# A nanobody against a LytTR family protein

The target is a putative LytTR family DNA-binding protein from Flavihumibacter petaseus, possibly just one domain of it.

Target sequence: MENETIMQIDQIWVRKRGSLIPVPVMAIQYISVVNQHCMIHAGEFTLQVRYNLGTLQEWLPNDVFFRVHRKYVVNAKFVTTLRRNSVNIGEMQFPLSRANRRRLFEVLSQNRIGRRRRKASKPGLGA

The site spans the target's N-terminal stretch, neighbouring strands, and the loop and helix from Arg50 to Trp59. The binder is a 122-residue nanobody, numbered sequentially like the target, without an antibody numbering scheme.

Starting sequence: QVQLVESGGGLVQPGGSLRLSCAASGFTFEFYEMGWYRQAPGKQRELVARFLSIFGAKYADSVKGRFTISGDNAKNTVYLQMNSLKPEDTAVYYCNARDVGGPPGAESPTYWGQGTQVTVSS

Computed backbone of the complex, before any changes:
């Protein structure tokens, strides 16, 4: 990655009813490709942008946002379930290749070490 | 045809200011990531500042607080305001435009200007 000088961006600006509203980057749950556009999903906001998915990924923190599929980038902090060939944010399921799974699993394992003892919700962590 | 022409470089004393301009033709800024890069003799080209509309501006740590990227859509021109200049800012400065408005999975063609020399010396 050629981004060692890239500073982290902590918010994006969306237009809503004539006003520019800041939306925290960490509130973005996932980005999807739909009908030749990227859709940025942040809670109740969905922003349609005419940028390619790779560019959006480059501007986002790469230790938080992961490309899980040609058409999807997910925020690891919102992942609720990791399965063999998919990943979930709540009820939303995203396809996940084996090549992309390893990196995401490492990040999720680091984030879950202190909380693992209380949860029986790791059924999707097969190989 | 995308064309980028930089201007505004020159010789300036330490602590001085310069404003670089990048006149663009063949596209509109809305779907382009705009940026300034610089290259000192014998060194690799490095990012100075970049801009994408929904994200705003990013700066290299070495210029943060001193340099500001901005644009004028009516003139189709991108600027780099450089304040508190230091000898280590001496370099050829290049304007860069990357087409980010293509369909998902499309290539992002990149365009460069010819550069403008900035020299900071006493």
């Amino acid at each position: 990655m050629e981004n060692e000088t890239i500073m982290q961006i902590d918010q994006i600006w969306v237009r809503k009813r004539g006003s520019l509203i800041p939306v925290p980057v960490m509130a973005i749950q996932y980005i999807s490709v739909v009908n030749q556009h990227c859709m940025i999903h942040a809670g109740e906001f969905t922003l349609q942008v005419r940028y390619n998915l790779g560019t959006l990924q480059e501007w986002l923190p790469n230790d938080v946002f992961f490309r899980v599929h040609r058409k999807y980038v997910v925020n690891a902090k919102f992942v609720t379930t990791l399965r063999r060939n998919s990943v979930n944010i709540g009820e939303m399921q995203f396809p996940l290749s084996r090549a992309n799974r390893r990196r995401l699993f490492e990040v999720l394992s680091q984030n879950r070490i202190g909380r693992r003892r209380r949860k029986a919700s790791k059924p999707g962590l097969g190989a | 045809q995308v064309q980028l022409v930089e201007s505004g470089g020159g010789l300036v004393q330490p602590g001085g200011s310069l404003r670089l301009s990048c006149a663009a033709s063949g596209f509109t800024f809305e779907f382009y990531e705009m940026g300034w890069y610089r290259q000192a003799p014998g060194k690799q080209r490095e990012l100075v500042a970049r801009f994408l509309s929904i994200f705003g501006a990013k700066y290299a740590d070495s210029v943060k607080g001193r340099f500001t990227i901005s644009g004028d859509n009516a003139k189709n021109t991108v600027y780099l305001q450089m304040n508190s200049l230091k000898p280590e800012d001496t370099a050829v400065y290049y304007c860069n435009a990357r087409d980010v408005g293509g369909p998902p999975g499309a290539e992002s063609p990149t365009y460069w200007g010819q550069g403008t020399q900035v020299t900071v010396s006493s």

All structures and binding effects here are computed, not measured. Each step edits the binder and is compared with the reference, the best design up to that point.

## CDR2 and target Trp59

Is Leu52Ser an upgrade over the starting design? No, it's a predicted downgrade. Leu52, in CDR2, rests against target Tyr51 and Trp59, whereas the serine variant has no reliable pose. A small polar side chain probably covers these rings poorly.

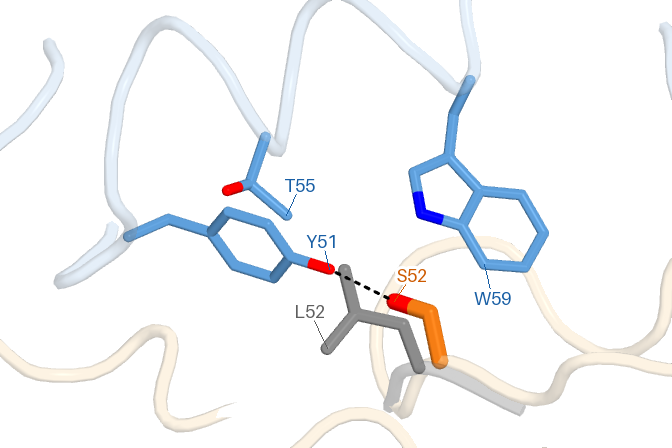
Leu52Ser beside target Tyr51, Thr55 and Trp59, with the old side chain gray, the new one orange and target residues blue. The close-ups each come from a single predicted structure, whose polar contacts are dashed; some don't hold up in repeat predictions, and the text doesn't count them.

Might Lys58Leu make this a weaker binder? Yes, it's predicted to be much weaker. Lys58 in CDR2 lies against target Trp59, and with leucine the model cannot place the binder confidently. Lysine's reach or positive charge may matter here.

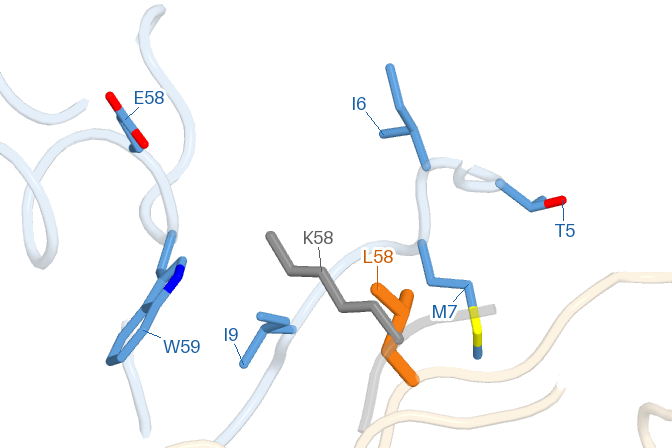
Lys58Leu near target Ile6, Ile9, Glu58 and Trp59.

Any binding penalty from Ala57Asp? Yes, a large predicted one. Ala57 in CDR2 only grazes target Ile9, yet aspartate leaves the pose uncertain. So slight a contact does not explain the result.

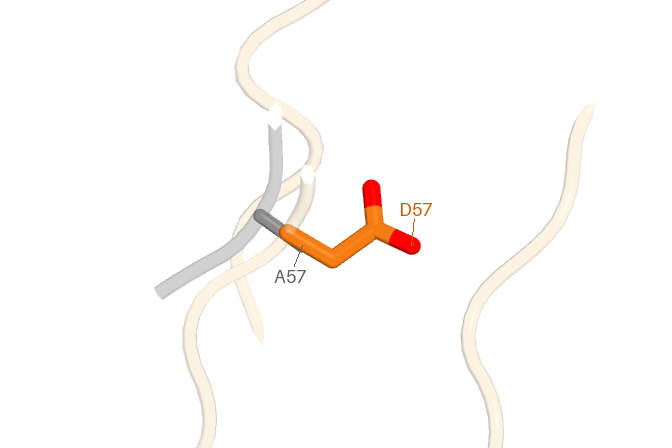
Ala57Asp, with no target residue near enough to draw.

Is Arg50Val an upgrade for binding? No, it's a steep predicted downgrade. The binder's Arg50, in CDR2, forms a salt bridge with target Glu58 and leans on Trp59. Valine yields no dependable pose, perhaps because it is too short to cover the tryptophan; it also lacks the charge. The starting design remains the reference.

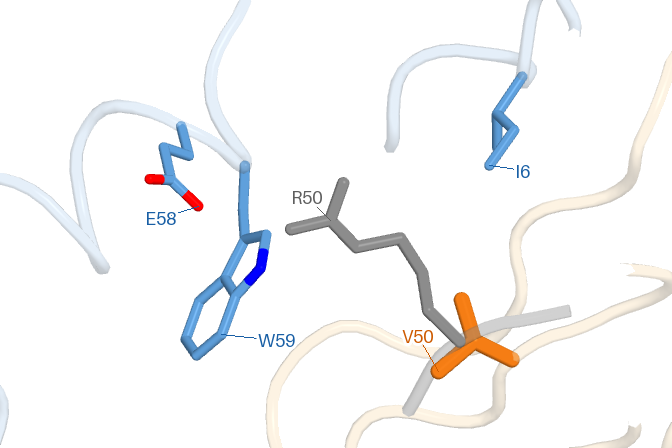
Arg50Val near target Ile6, Glu58 and Trp59.

## CDR3 and target Asn52

Could you tell me whether Val100Ala weakens binding? It's predicted to strengthen it, in fact. Val100 in CDR3 touches target Tyr51 and Thr55 and makes a backbone-to-backbone hydrogen bond with Asn52. Alanine keeps all this and adds another bond from its backbone to Asn52, suggesting that a smaller side chain lets the loop settle better. Although binder Arg50 loses its salt bridge, this design becomes the reference.

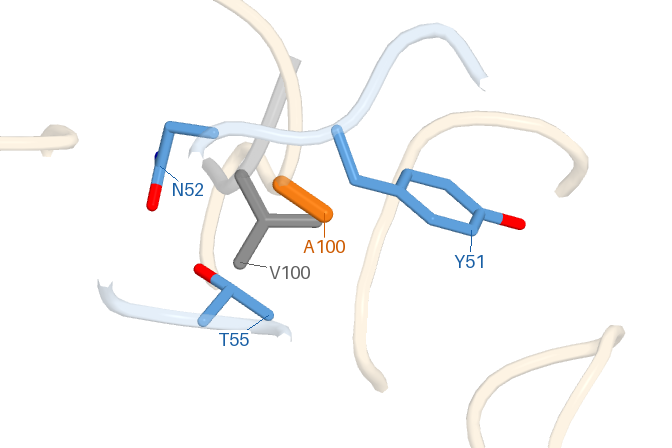
Val100Ala beside target Tyr51, Asn52 and Thr55.

Any penalty from Arg50Leu together with Pro104Asp? None; the pair brings a predicted bonus and is carried forward. Leu50 keeps arginine's contact with target Trp59. In CDR3, Pro104 has no consistent partner in the reference, while Asp104 touches target Asn52, hydrogen-bonds to the Gly54 backbone and forms a salt bridge with Arg67.

New hydrogen bonds also link binder Glu30, Lys58 and Gly102 to target Tyr51, Glu58 and Asn52, respectively. Neither edit can be credited alone, but position 50 evidently need not be charged in this setting.

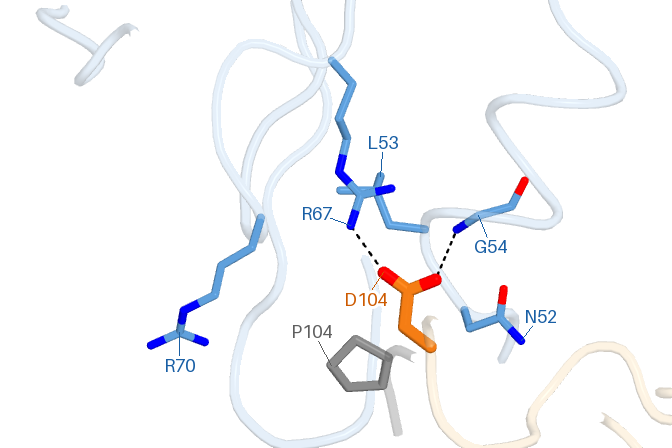
Pro104Asp near target Asn52, Gly54 and Arg67, with the old binder laid onto the new pose.

## CDR2 and the target's nonpolar patch

Is Lys58Glu an upgrade over the reference? No, it's a major predicted downgrade. Lys58 now lies against target Ile6, Met7 and Trp59 and hydrogen-bonds to the Glu58 backbone. Glutamate gives no trustworthy pose. Like leucine, it cannot donate that bond, and it may also be repelled by the target's Glu58.

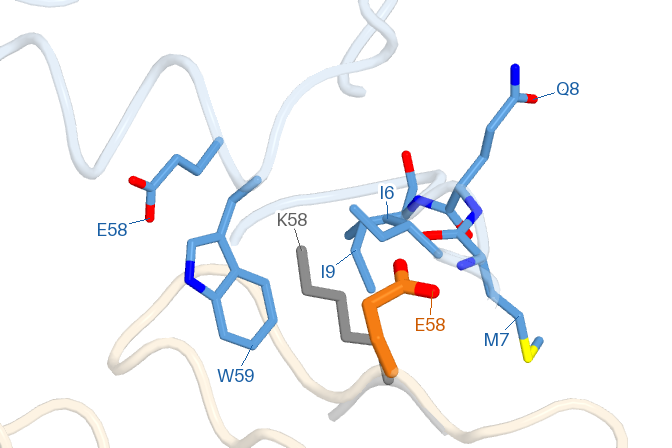
Lys58Glu laid onto the earlier pose, near target Ile6, Met7, Glu58 and Trp59.

Would Phe55Asp with Asp104Thr make a weaker binder? Yes, far weaker by prediction, with no settled pose. Phe55 in CDR2 nestles among target Ile9, Ile12, Leu56, Trp59 and Leu60, where burying a charge should be costly. Threonine at 104, meanwhile, cannot form the salt bridge to target Arg67. Either edit could be responsible.

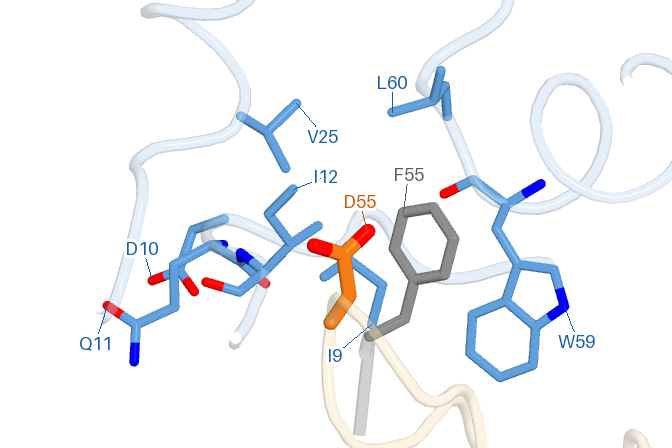
Phe55Asp laid onto the earlier pose, near target Ile9, Ile12, Trp59 and Leu60.

Any binding penalty from Ile54Tyr? None; it's a predicted bonus, and this becomes the reference. Both residues, in CDR2, make a backbone-to-backbone hydrogen bond with target Trp13. Isoleucine touches target Tyr51, while tyrosine reaches Leu47 and Val49 instead.

Next door, binder Phe55 gains contacts with target Ile40 and Tyr51, and binder Ser53 now bonds to Tyr51 through its backbone instead of its side chain. The larger ring probably helps CDR2 cover more nonpolar surface.

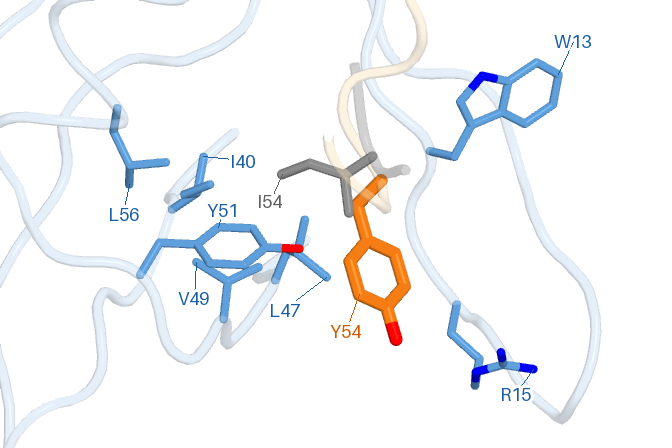
Ile54Tyr among target Trp13, Leu47, Val49 and Tyr51.

Is Leu52Ile an upgrade? No, it's a severe predicted downgrade. Leucine's fit against target Tyr51 and Trp59 gives way to an uncertain pose. Isoleucine is the same size and similarly nonpolar but branches nearer the backbone, so with the serine result this suggests that shape matters as well as hydrophobicity.

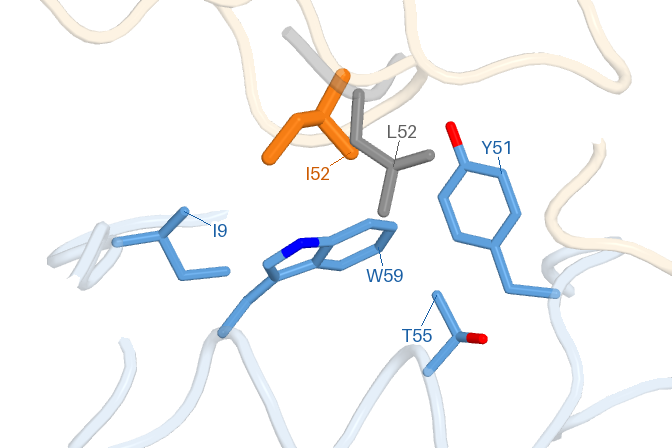
Leu52Ile beside target Tyr51, Thr55 and Trp59.

## Both loops along the target's helix

I wonder, does Arg98Thr with Gly101Ala weaken binding? Yes, the prediction is much weaker, and the binder cannot be placed reliably. Both positions are in CDR3. Threonine cannot replace Arg98's salt bridge to target Glu58. Gly101 only brushes target Arg50, Tyr51 and Asn52, but alanine could restrict the loop's shape. The two effects cannot be separated.

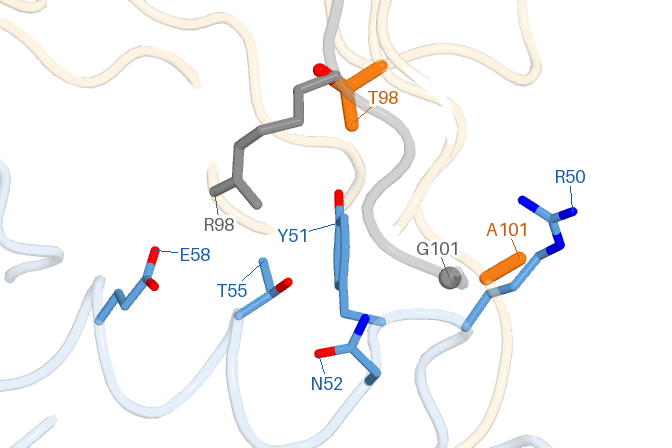
Arg98Thr and Gly101Ala near target Arg50, Tyr51, Asn52 and Glu58.

Any penalty from Tyr59Gln plus Ala100His? Yes, a heavy predicted one. Tyr59 in CDR2 pairs its backbone with that of target Met7, whereas glutamine merely skims Thr5 and Met7. His100 keeps the Tyr51 contact and the backbone pairing with Asn52, and hydrogen-bonds to target Thr55, but lacks alanine's second bond to Asn52.

Binder Asp61, Gly102 and Asp104 also lose hydrogen bonds to target Thr5, Asn52 and Gly54, respectively. Both regions appear to loosen, though neither edit is isolated.

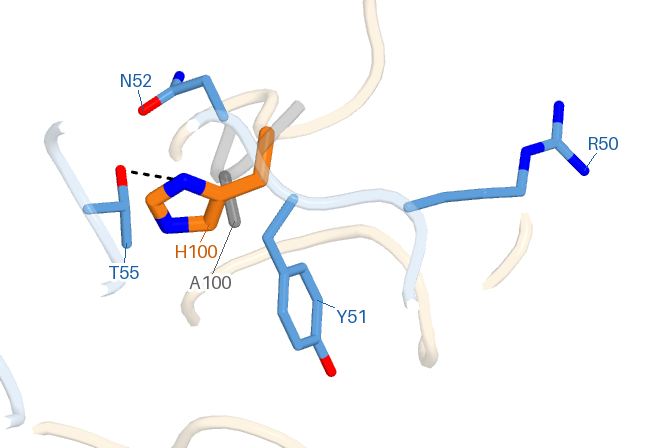
Ala100His beside target Tyr51, Asn52 and Thr55.

Is Phe51Leu an upgrade for binding? No, it's a large predicted downgrade, with no convincing pose. Binder Phe51 makes only marginal contact with target Trp59, which leaves the drop unexplained. Its ring might support CDR2 from within.

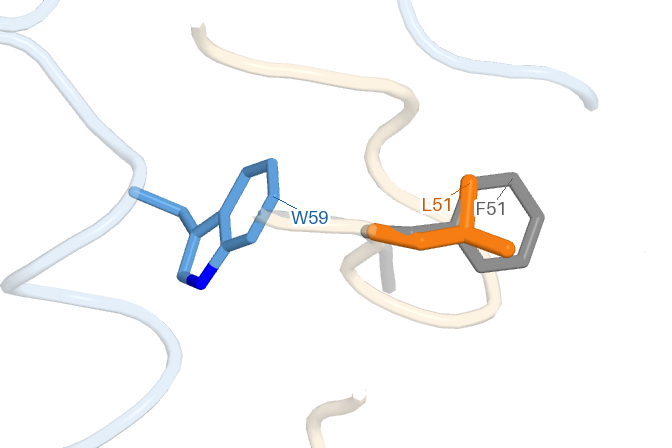
Phe51Leu laid onto the earlier pose, near target Trp59.

Might Ala100Tyr make this a weaker binder? Yes, it's expected to be far weaker. Tyrosine touches target Tyr51, Asn52 and Thr55 but loses both of alanine's hydrogen bonds to Asn52. Binder Gly102 loses its bond to Asn52 too, and binder Phe55 and Lys58 lose touch with target Tyr51 and Ile9, respectively. The bulky ring probably pushes the CDR3 backbone out of position.

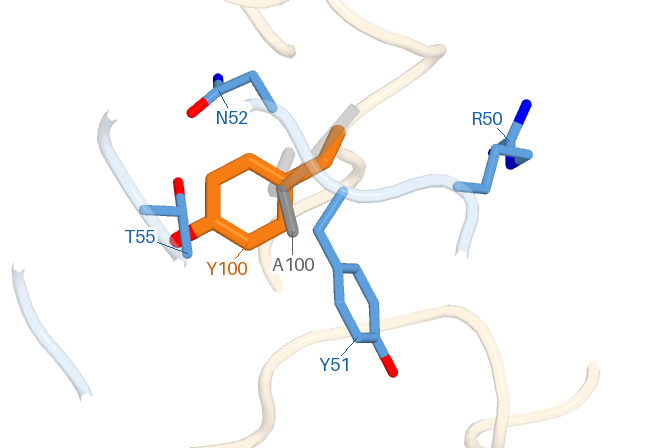
Ala100Tyr beside target Tyr51, Asn52 and Thr55.

Any binding penalty from Leu50Pro with Phe55Tyr? Yes, the computed penalty is large and the pose unresolved. Proline could distort the strand where Leu50 meets target Trp59. Tyrosine would bring a hydroxyl into the largely nonpolar pocket that holds Phe55. Either or both may contribute.

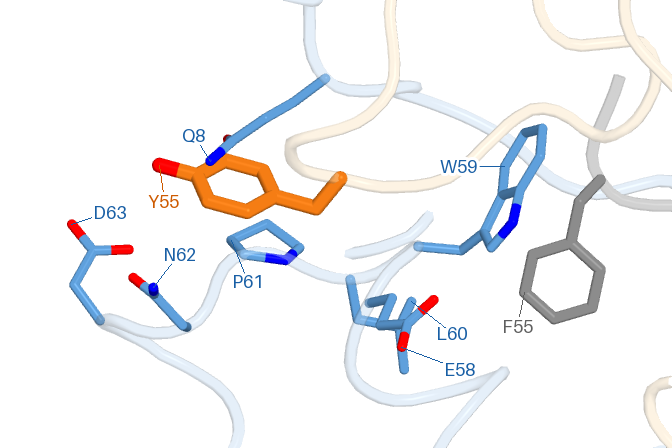
Phe55Tyr laid onto the earlier pose, near target Glu58, Trp59 and Leu60.

Is Leu52Phe with Ala100Gly an upgrade? No, it's a sharp predicted downgrade. Phe52 still meets target Tyr51 and Trp59, and Gly100 keeps both bonds to Asn52 but loses alanine's contact with Tyr51. The pose shifts: binder Glu30 and Ser53 lose their backbone bonds to Tyr51, and binder Leu47 leaves target Ile6. Extra bulk at 52 or extra flexibility at 100 could be the cause.

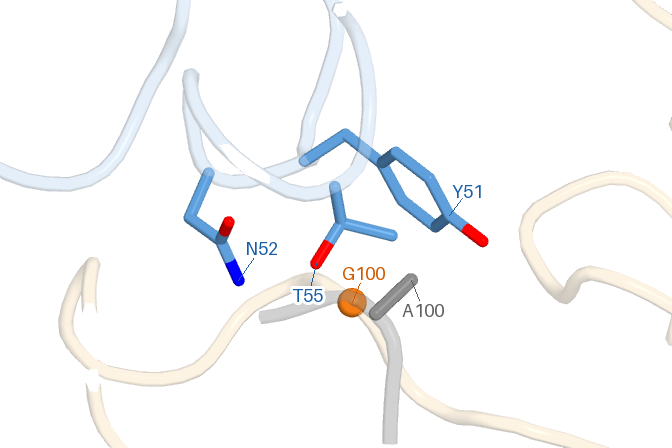
Ala100Gly beside target Tyr51, Asn52 and Thr55.

Could you tell me whether Lys58Glu weakens the reference now that it carries Tyr54? Yes, predicted binding is again much weaker. Lysine here lies against target Ile6, Ile9 and Trp59 and still bonds to the Glu58 backbone. Glutamate once more leaves the pose in doubt, consistent with a need for a long, positively charged donor.

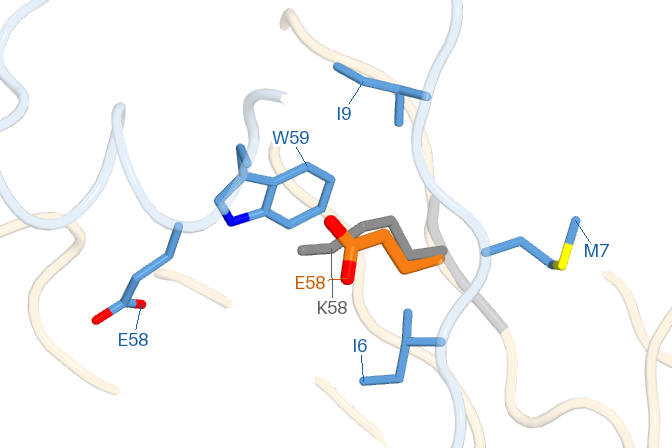
Lys58Glu laid onto the earlier pose, near target Ile6, Ile9, Glu58 and Trp59.

Any penalty from Phe55Lys with Arg98Met? Yes, a large predicted one, with no credible pose. Lysine would put a charge in Phe55's nonpolar pocket, and methionine cannot form Arg98's salt bridge to target Glu58. Their separate costs are unknown.

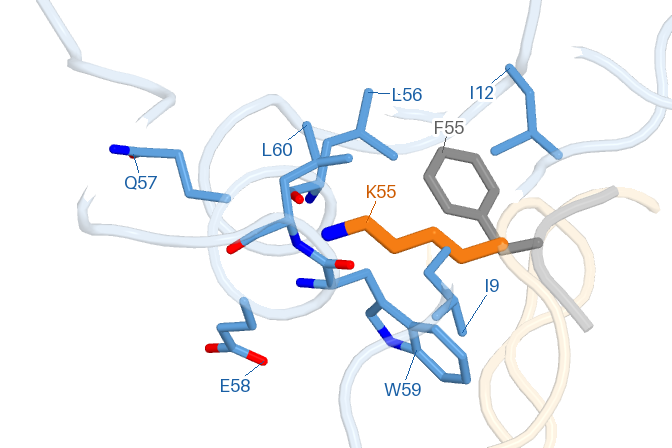
Phe55Lys laid onto the earlier pose, near target Ile9, Ile12, Leu56, Trp59 and Leu60.

## The whole interface

The best design carries Arg50Leu, Ile54Tyr, Val100Ala and Pro104Asp. It is predicted to bind far better than the starting design, and its interface is modelled with confidence.

Final sequence: QVQLVESGGGLVQPGGSLRLSCAASGFTFEFYEMGWYRQAPGKQRELVALFLSYFGAKYADSVKGRFTISGDNAKNTVYLQMNSLKPEDTAVYYCNARDAGGPDGAESPTYWGQGTQVTVSS

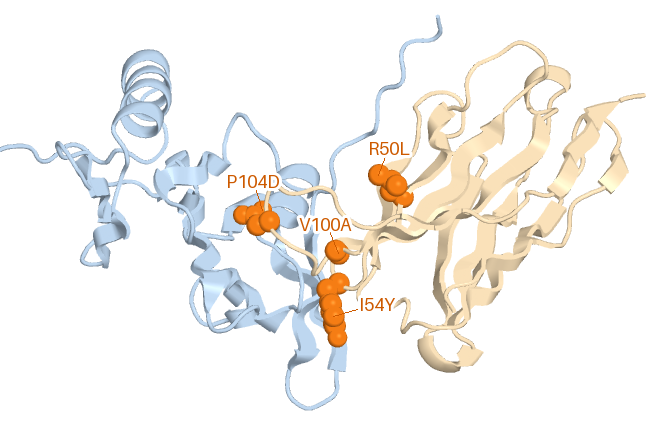
The final complex, with the target pale blue, the binder pale orange and side chains that differ from the start as orange spheres.

What does this target want from a binder? In CDR2, the predictions favor close nonpolar coverage: leucine at 52 against target Tyr51 and Trp59, and tyrosine at 54 reaching Leu47 and Val49. Phe55 fills the nonpolar pocket and Leu50 rests on Trp59, though those choices are tested only in paired edits. Position 58 favors lysine, whose chain lies along Trp59 while its tip bonds to the target's Glu58 backbone.

In CDR3, the predictions favor alanine at 100, small enough to let the backbone bond to target Asn52. The best design also pairs binder Arg98 with target Glu58 and binder Asp104 with target Arg67, although neither is tested alone.

The predictions argue against bulk at binder position 100, serine or isoleucine at 52, valine at 50, and leucine or glutamate at 58. Polar or charged replacements at 55 are suspect as well. Binder Phe51 and Ala57 are best kept, since edits there carry large predicted costs despite how little they touch the target.